A nanobody against a DUF6894 family protein

The surface that the binder covered was made of a helical stretch and the neighbouring strands and loops, where greasy side chains lay among several aspartates. It belonged to a DUF6894 family protein from an unclassified Methylobacterium, and the binder was a nanobody. All structures and binding changes here were a computational model's predictions, not observations.

Target: MRYFFDVHAGSLSDWDDVGIFVKDLDDAVSHATYMLAVVLGDIDRLGGDRHAVIMIRDSSGIPIATVKGHGREEPRVIFSLRR

Starting nanobody: QVQLQESGGGLVQAGGSLRLSCAASGSSFRILAAGWYRQAPGKQREFVAISLGRLRKAAGSVKGRFTISRDNAKNTVYLQMNSLEPEDTAVYYCNVKFRYEEYWGQGTQVTVSA

Folding the sequences together gives this model.
């Protein structure tokens, strides 16, 4: 399935207008978790507040999950309820 | 496939300058983040400089001497190294992140003689 991955980190806001095909939402969350770890490492080197968010949007462009990172804590996955 | 081509390393006397380049090819995506890292013999790889979006920072040990820059149209990252010291001798690696994947260069040797 095709998912879109938006990156938000401080003043960086990078909208995904291409997307990638992954097996399912669990794979999308795993990919977003990887993206988050990489971005948090870069923020740490920049001396910024170690905080970042990856927004996962479905094939229609609608947000369905968010992967949040803060400090050294385990990432938090938040699923959106859609109607 | 994405390939990184590093260039600009070599031998230089203390006080001299070098400009490293890292050109990314094989991707239609623009660079999200880029950085330079270095590893001297017997030491761990260490951070040198990073660019994330429009933000840029250099490690404290090279602050004021090294400057990272990017040309997004060419998908190329640069490291301008001024006032080089023997302690800057290392293999320098570029790191480039597109939204979906991270890539590392194979490294370029920089040697600063006293």
């Amino acid at each position: 399935m095709r998912y879109f991955f938006d990156v938000h980190a401080g003043s960086l806001s990078d909208w995904d207008d291409v997307g990638i095909f992954v097996k399912d939402l669990d794979d999308a969350v795993s990919h977003a978790t990887y993206m988050l770890a990489v971005v948090l490492g870069d923020i740490d080197r920049l001396g910024g507040d170690r905080h970042a968010v990856i927004m996962i949007r479905d094939s229609s462009g609608i947000p369905i999950a968010t992967v949040k990172g803060h400090g050294r804590e385990e990432p938090r996955v938040i699923f959106s309820l859609r109607r | 496939q994405v390939q990184l081509q590093e260039s600009g390393g070599g031998l230089v006397q203390a006080g001299g300058s070098l400009r490293l380049s890292c050109a990314a090819s094989g991707s239609s995506f623009r660079i999200l983040a880029a950085g330079w890292y270095r590893q001297a013999p017997g030491k761990q790889r260490e951070f040198v400089a990073i660019s994330l979006g429009r933000l840029r920072k250099a490690a404290g040990s090279v602050k004021g001497r090294f400057t990272i820059s990017r040309d997004n149209a060419k998908n190329t990252v640069y490291l301008q190294m001024n006032s080089l010291e023997p302690e800057d001798t290392a293999v320098y690696y570029c790191n480039v992140k597109f939204r979906y994947e991270e890539y590392w260069g194979q490294g370029t040797q920089v040697t600063v003689s006293a």

Numbering ran sequentially along each chain. Each mutant was made from, and compared with, the working design, meaning the best so far.

The first mutant combined Ala33Ser in CDR1 with Lys97Ala and Tyr100Arg in CDR3. Ala33 had grazed target Asp42, Lys97 had formed a salt bridge with it, and Tyr100 had hydrogen-bonded to target Asp16 and Gly19. Predicted binding was enhanced, and all three were kept. Ser33 now hydrogen-bonded to target Asp42, perhaps making up for the lost bridge, while Ala97 and Arg100 made only light contact. The credit could not be divided.

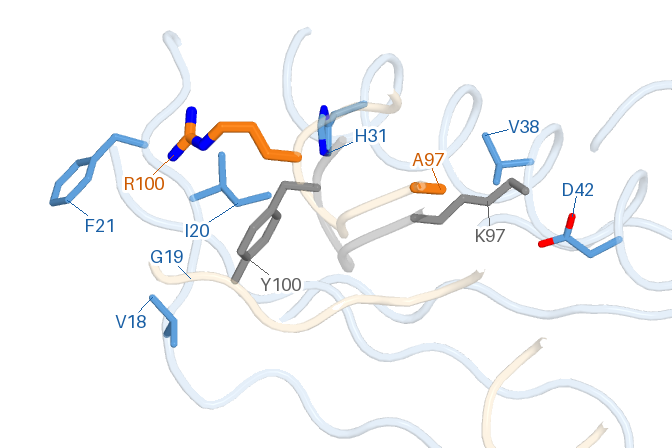
Tyr100Arg and Lys97Ala near target Ile20, His31, Val38 and Asp42, with old side chains gray, new ones orange and target residues blue. These views use one predicted model apiece and draw its polar contacts as dashes; the discussion ignores those that don't recur across predictions.

Next came Ile50Pro and Gly53Glu in CDR2, with Glu101Gln in CDR3. Ile50 had rested on target Asp42, Arg45 and Leu46, while the other two had brushed target Leu12 and Tyr34, respectively. Adding these was expected to make binding far weaker. No reliable pose emerged, possibly because proline distorted the backbone at a packing position.

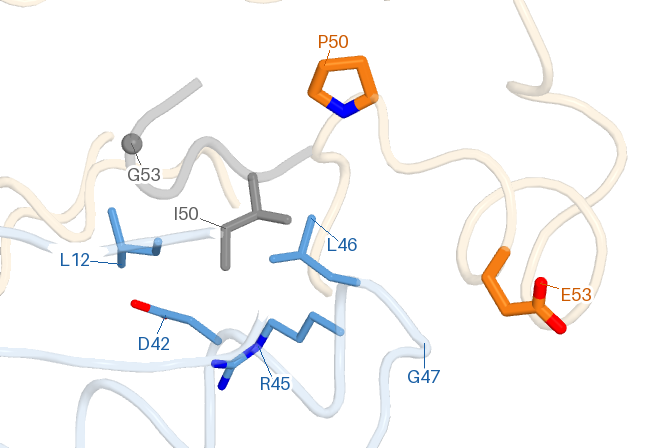
Ile50Pro and Gly53Glu overlaid on the earlier pose, near target Leu12, Asp42, Arg45 and Leu46.

Phe29Val, Lys57Val and Glu101Tyr replaced residues that had lain against target Val18, Leu46 and, loosely, Tyr34, respectively. Modelled binding got much worse. The binder could not be placed with confidence, leaving the cause unclear.

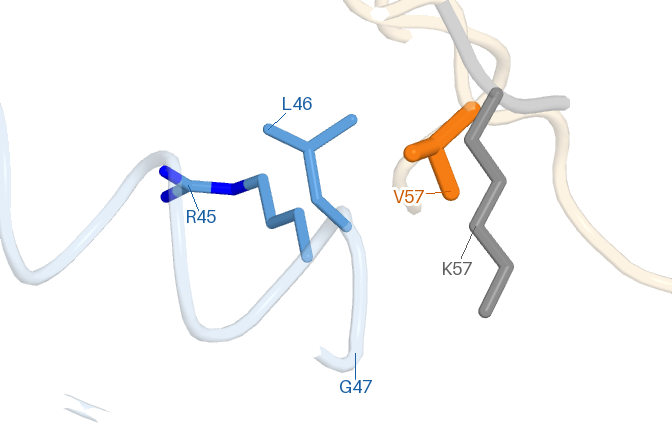
Lys57Val overlaid on the earlier pose, near target Arg45 and Leu46.

Arg30Ser and Leu32Thr in CDR1 were joined by Leu55Arg in CDR2. Arg30 had formed a salt bridge with target Asp14, Leu32 had leaned on the same aspartate, and Leu55 on target Leu46. The computed interaction lost a great deal of strength and had no dependable pose. Giving up a charge pair and greasy packing together may have been too costly.

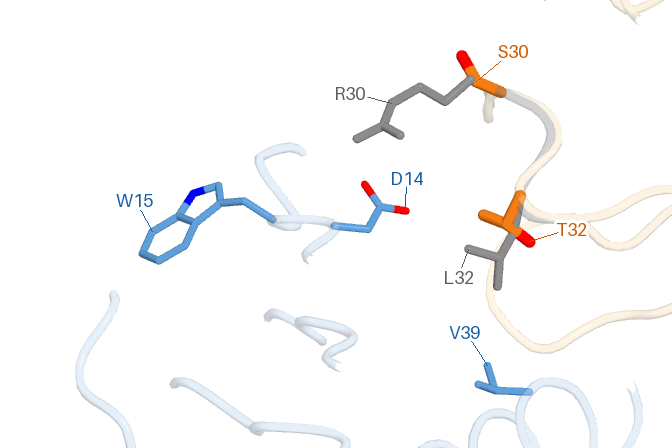
Leu32Thr and Arg30Ser overlaid on the earlier pose, near target Asp14, Trp15 and Val39.

Glu101Arg, made alone, changed a residue that only skimmed target Tyr34. It tended to improve predicted binding and entered the working design. Arginine touched that tyrosine just as lightly, so contacts did not explain the gain. A positive charge may simply have suited this aspartate-rich target.

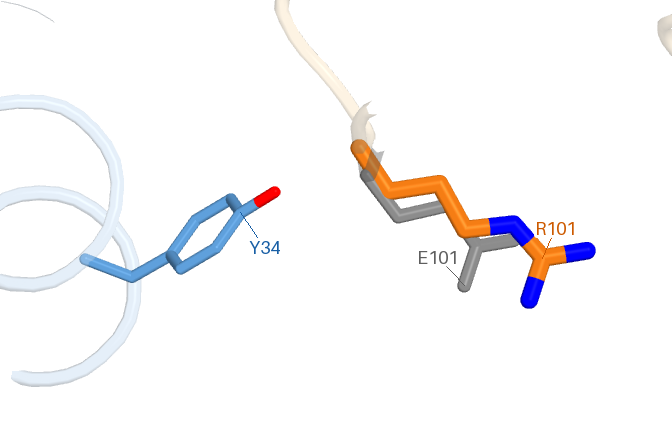
Glu101Arg beside target Tyr34.

In CDR2, Gly53Leu, Arg54Ser and Lys57Ile were combined. Gly53 had been at the edge of target Leu12, Arg54 had no lasting partner, and Lys57 lay on target Leu46. The set made the nanobody bind far worse in the model, with no trustworthy pose from which to assign blame.

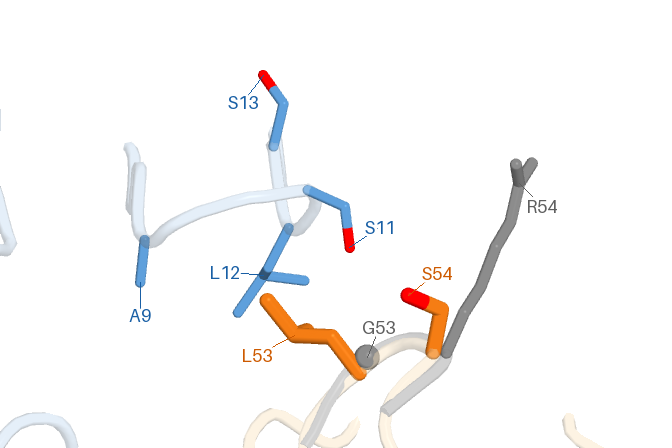
Gly53Leu and Arg54Ser overlaid on the earlier pose, near target Ser11, Leu12 and Ser13.

Arg54Ser was then examined by itself, at that same partnerless position. Predicted binding was essentially unaffected, and the working design kept arginine. Serine found no steady contact either, so this substitution alone seemed unlikely to explain the preceding loss.

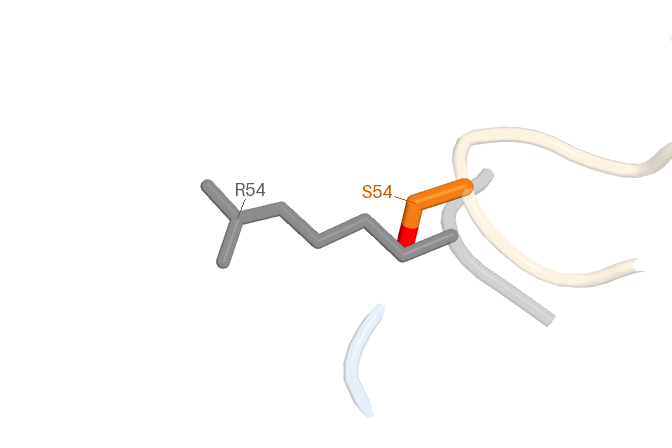
Arg54Ser, with no target residue near enough to be drawn.

Arg99Ser shortened a CDR3 residue that had formed a salt bridge with target Asp14, hydrogen-bonded to the target backbone and lain against target Asp16 and Met35. It was expected to make binding weaker. Serine only grazed target His31 and Tyr34. Binder Arg30 took up contact with target Asp16, but apparently could not replace the long side chain.

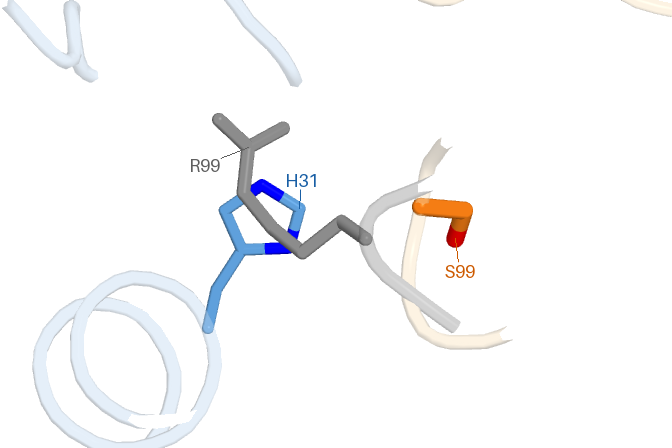
Arg99Ser near target His31, with the old binder overlaid on the new pose.

Leu32Ile, Leu52Asp and Gly53Asp came together. Leu32 had touched target Val7 and Asp14, Leu52 had covered target Leu12, Asp42 and Leu46, and Gly53 had brushed target Leu12. Modelled binding got far worse, and no convincing pose was found. Carboxylates were probably ill suited to a patch of leucines and aspartates.

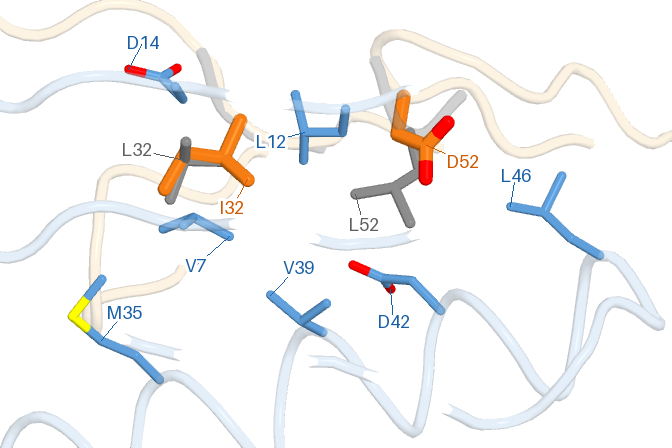
Leu52Asp and Leu32Ile overlaid on the earlier pose, near target Leu12, Asp14, Asp42 and Leu46.

Another mutant joined Phe29Asp to Gly53Leu and Arg54Ser. By now Phe29, like Arg54, had no steady partner, and Gly53 still just reached target Leu12. The computed interaction gained strength, and all three were carried forward. Leu53 settled on target Val7 and Asp14, and binder Leu32 shifted onto target Met35 and Val38, while Asp29 made no steady contact. Added packing was a plausible cause, though not isolated. The earlier mutant sharing both CDR2 substitutions might have suffered from Lys57Ile, or from lacking Phe29Asp.

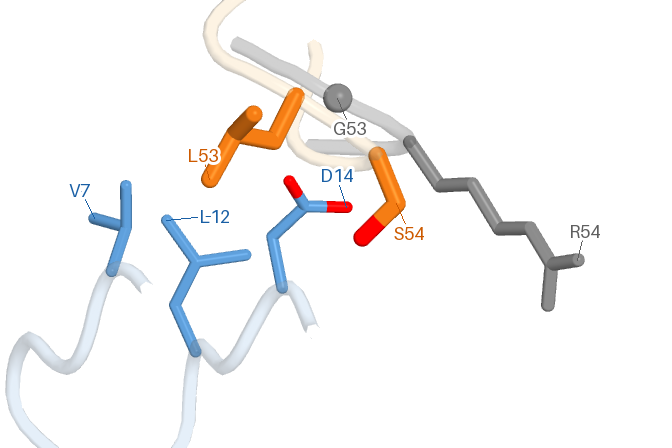
Gly53Leu and Arg54Ser near target Val7, Leu12 and Asp14, with the old binder overlaid on the new pose.

Arg99Gly removed a side chain that now formed salt bridges with target Asp14 and Asp16 and rested on target Ile20 and Met35. It worsened predicted binding sharply. Glycine offered only a backbone hydrogen bond to target His31, and binder Phe98 lost its bond to target Tyr34. The loop had probably lost an anchor.

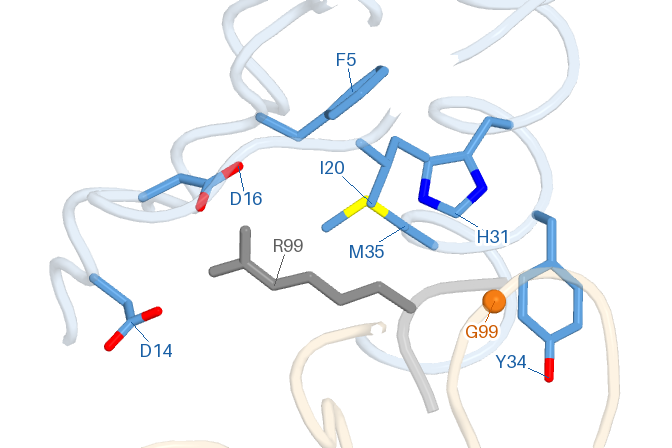
Arg99Gly among target Asp14, Asp16, Ile20, His31 and Met35.

Arg99Tyr put an aromatic ring in place of the same arginine, with its salt bridges and packing. It made the nanobody bind better in the model and was adopted. Tyrosine gave up the bridges but still lay on target Ile20 and Met35. Together with the serine and glycine results, this suggested that filling the space mattered more than charge.

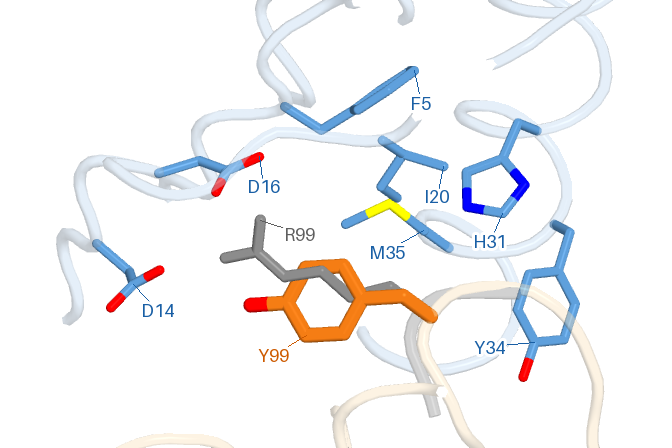
Arg99Tyr among target Asp14, Asp16, Ile20 and Met35.

Arg30Lys, Ser33Tyr and Leu53Pro were examined next. Arg30 had engaged target Asp16, Val18 and Gly19, Ser33 had bonded to target Asp42, and Leu53 had covered target Val7, Leu12 and Asp14. Predicted binding was greatly diminished, and the pose became uncertain. Crowding by tyrosine or a loop bent by proline could each have contributed.

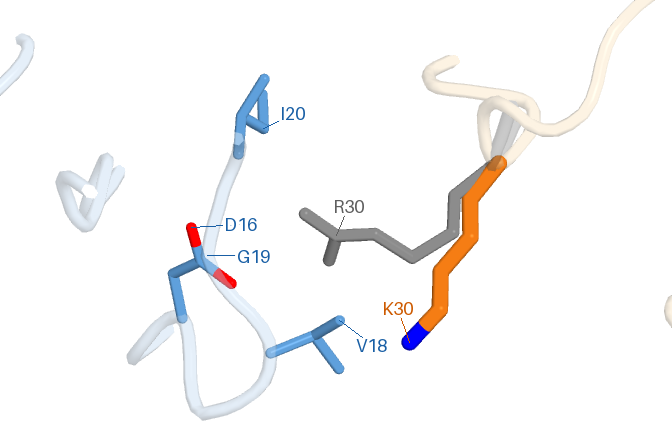
Arg30Lys overlaid on the earlier pose, near target Asp16, Val18 and Gly19.

Leu32Tyr, Ser54Tyr and Lys57Asn altered residues lying on target Met35 and Val38, lightly on Leu12, and on Leu46, respectively. Adding them was expected to make binding much weaker. No pose was reliable, but the rings may have been too large. Every mutant that replaced Lys57 had fared this way, although always with other substitutions present.

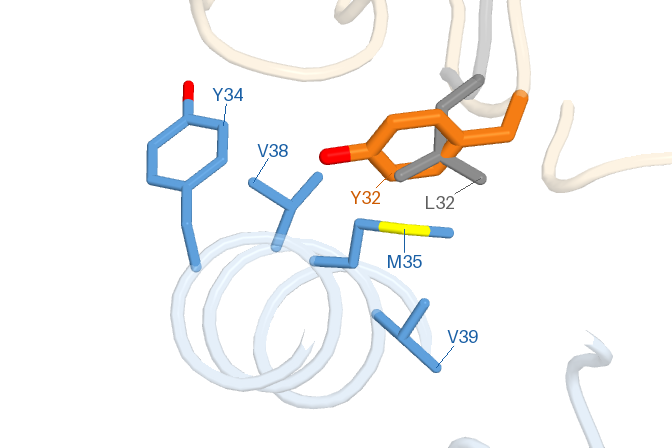
Leu32Tyr near target Tyr34, Met35, Val38 and Val39.

Ser33His alone enlarged the residue that hydrogen-bonded to target Asp42. Modelled binding got worse. Histidine kept that bond and added packing on target Val38, while binder Arg30 lost its bond to target Gly19. The ring may have nudged CDR1 out of place, so extra contact brought no benefit.

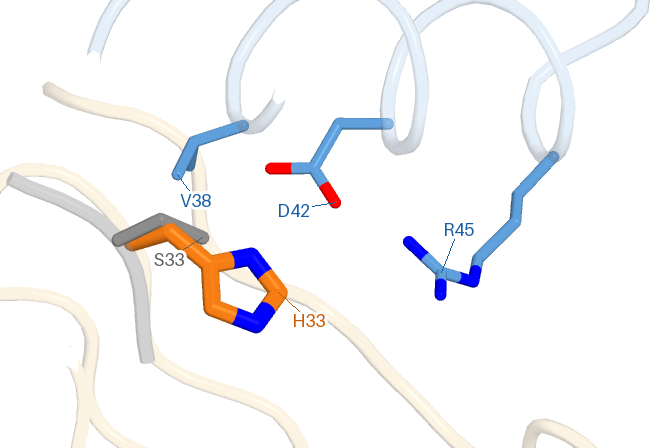
Ser33His near target Val38, Asp42 and Arg45.

Phe98Met, Tyr99Gly and Arg100Ser rewrote the middle of CDR3. Phe98 had bonded through its backbone to target Tyr34, Tyr99 had lain on target Ile20 and Met35, and Arg100 had engaged target Phe21 and His31. The computed interaction lost much of its strength. Ser100 bonded to target His31, but Met98 had no steady contact and Gly99 very little. Emptying position 99 was a likely contributor, as glycine there had already been costly alone.

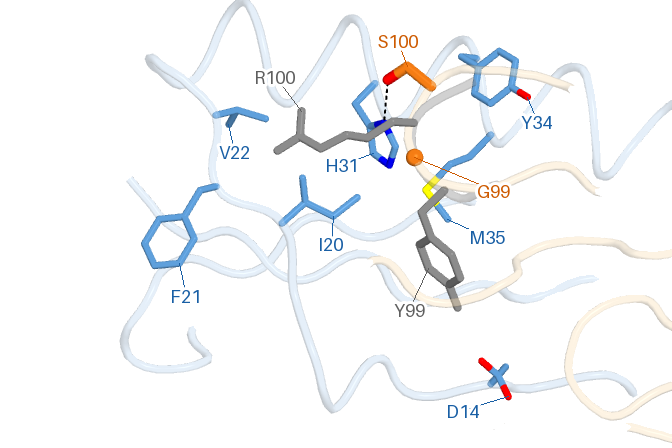
Tyr99Gly and Arg100Ser near target Ile20, Phe21, His31 and Met35.

Leu53Gly, Phe98Leu and Arg100Tyr changed the leucine covering target Val7, Leu12 and Asp14, along with the CDR3 residues bonded to target Tyr34 and Phe21. They tended to worsen predicted binding. Leu98 and Tyr100 preserved those hydrogen bonds, whereas Gly53 hardly reached the target, which made the missing leucine the likeliest cause.

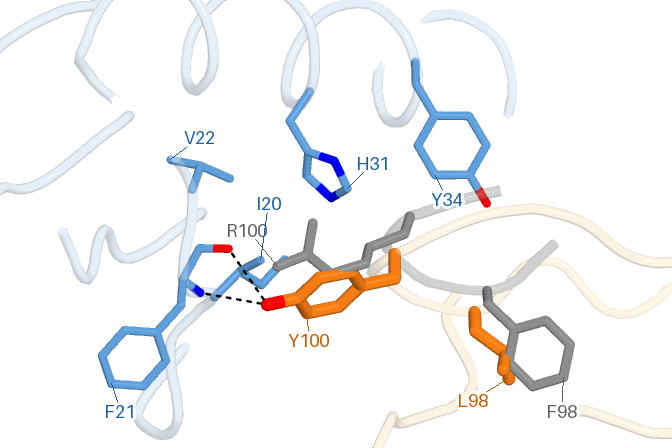
Arg100Tyr and Phe98Leu near target Ile20, Phe21, His31 and Tyr34.

Ser33Asn, Ser54Ala and Arg101Lys replaced residues that had bonded to target Asp42, brushed target Leu12 and made a backbone bond to target Tyr34, respectively. They made the nanobody bind far worse in the model. Those contacts all survived, and Asn33 also pressed on target Val38, so the contacts did not account for so large a loss. As with histidine, a bigger residue at 33 may have fitted poorly.

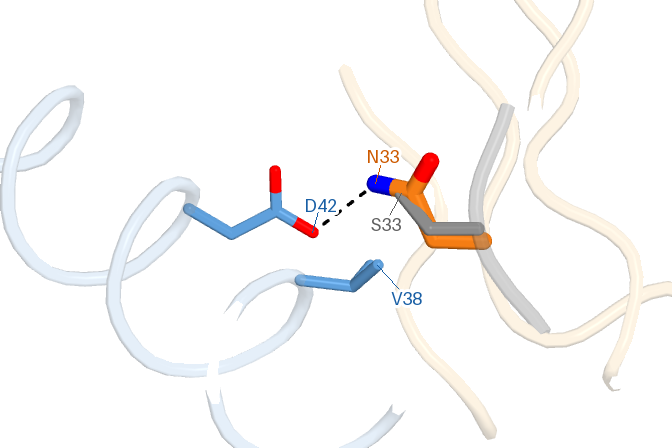
Ser33Asn near target Val38 and Asp42.

The best design overall was therefore the one completed by Arg99Tyr, which also carried Phe29Asp, Ala33Ser, Gly53Leu, Arg54Ser, Lys97Ala, Tyr100Arg and Glu101Arg. It was predicted to bind far better than the start, with a confidently modelled interface.

Final nanobody: QVQLQESGGGLVQAGGSLRLSCAASGSSDRILSAGWYRQAPGKQREFVAISLLSLRKAAGSVKGRFTISRDNAKNTVYLQMNSLEPEDTAVYYCNVAFYRREYWGQGTQVTVSA

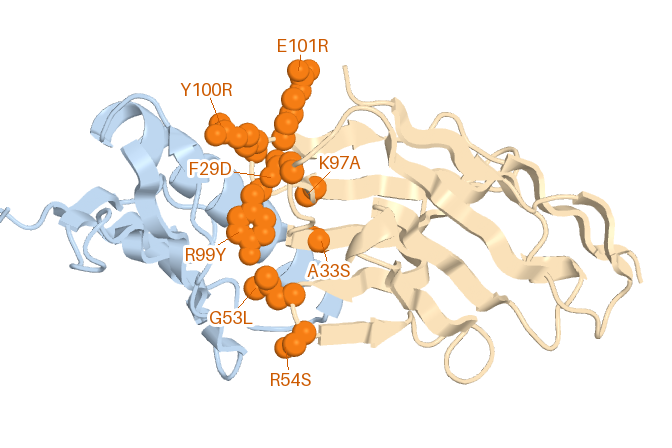
The final complex, with the target pale blue, the binder pale orange and side chains that differ from the start as orange spheres.

The predictions favored a large side chain at binder position 99 against target Ile20 and Met35, with tyrosine ahead of arginine. They favored serine over histidine at 33, facing target Asp42, and arginine over glutamate at 101, in a CDR3 stretch whose backbone bonded to target Tyr34. Position 54 accepted either arginine or serine.

On less direct evidence, they favored aliphatic residues at binder positions 32, 50, 52 and 53, covering target Val7, Leu12, Met35, Val38, Val39 and Leu46. The best design also held Arg30 against target Asp16, Arg100 against target Phe21 and His31, Lys57 against target Leu46, and framework Tyr37 and Phe47 against target Arg45. What the predictions most clearly disfavored was a small residue at 99. Bulk at 33 also looked unwise, as did prolines or acids in CDR2 and replacing Lys57, though those CDR2 changes were seen only in combination.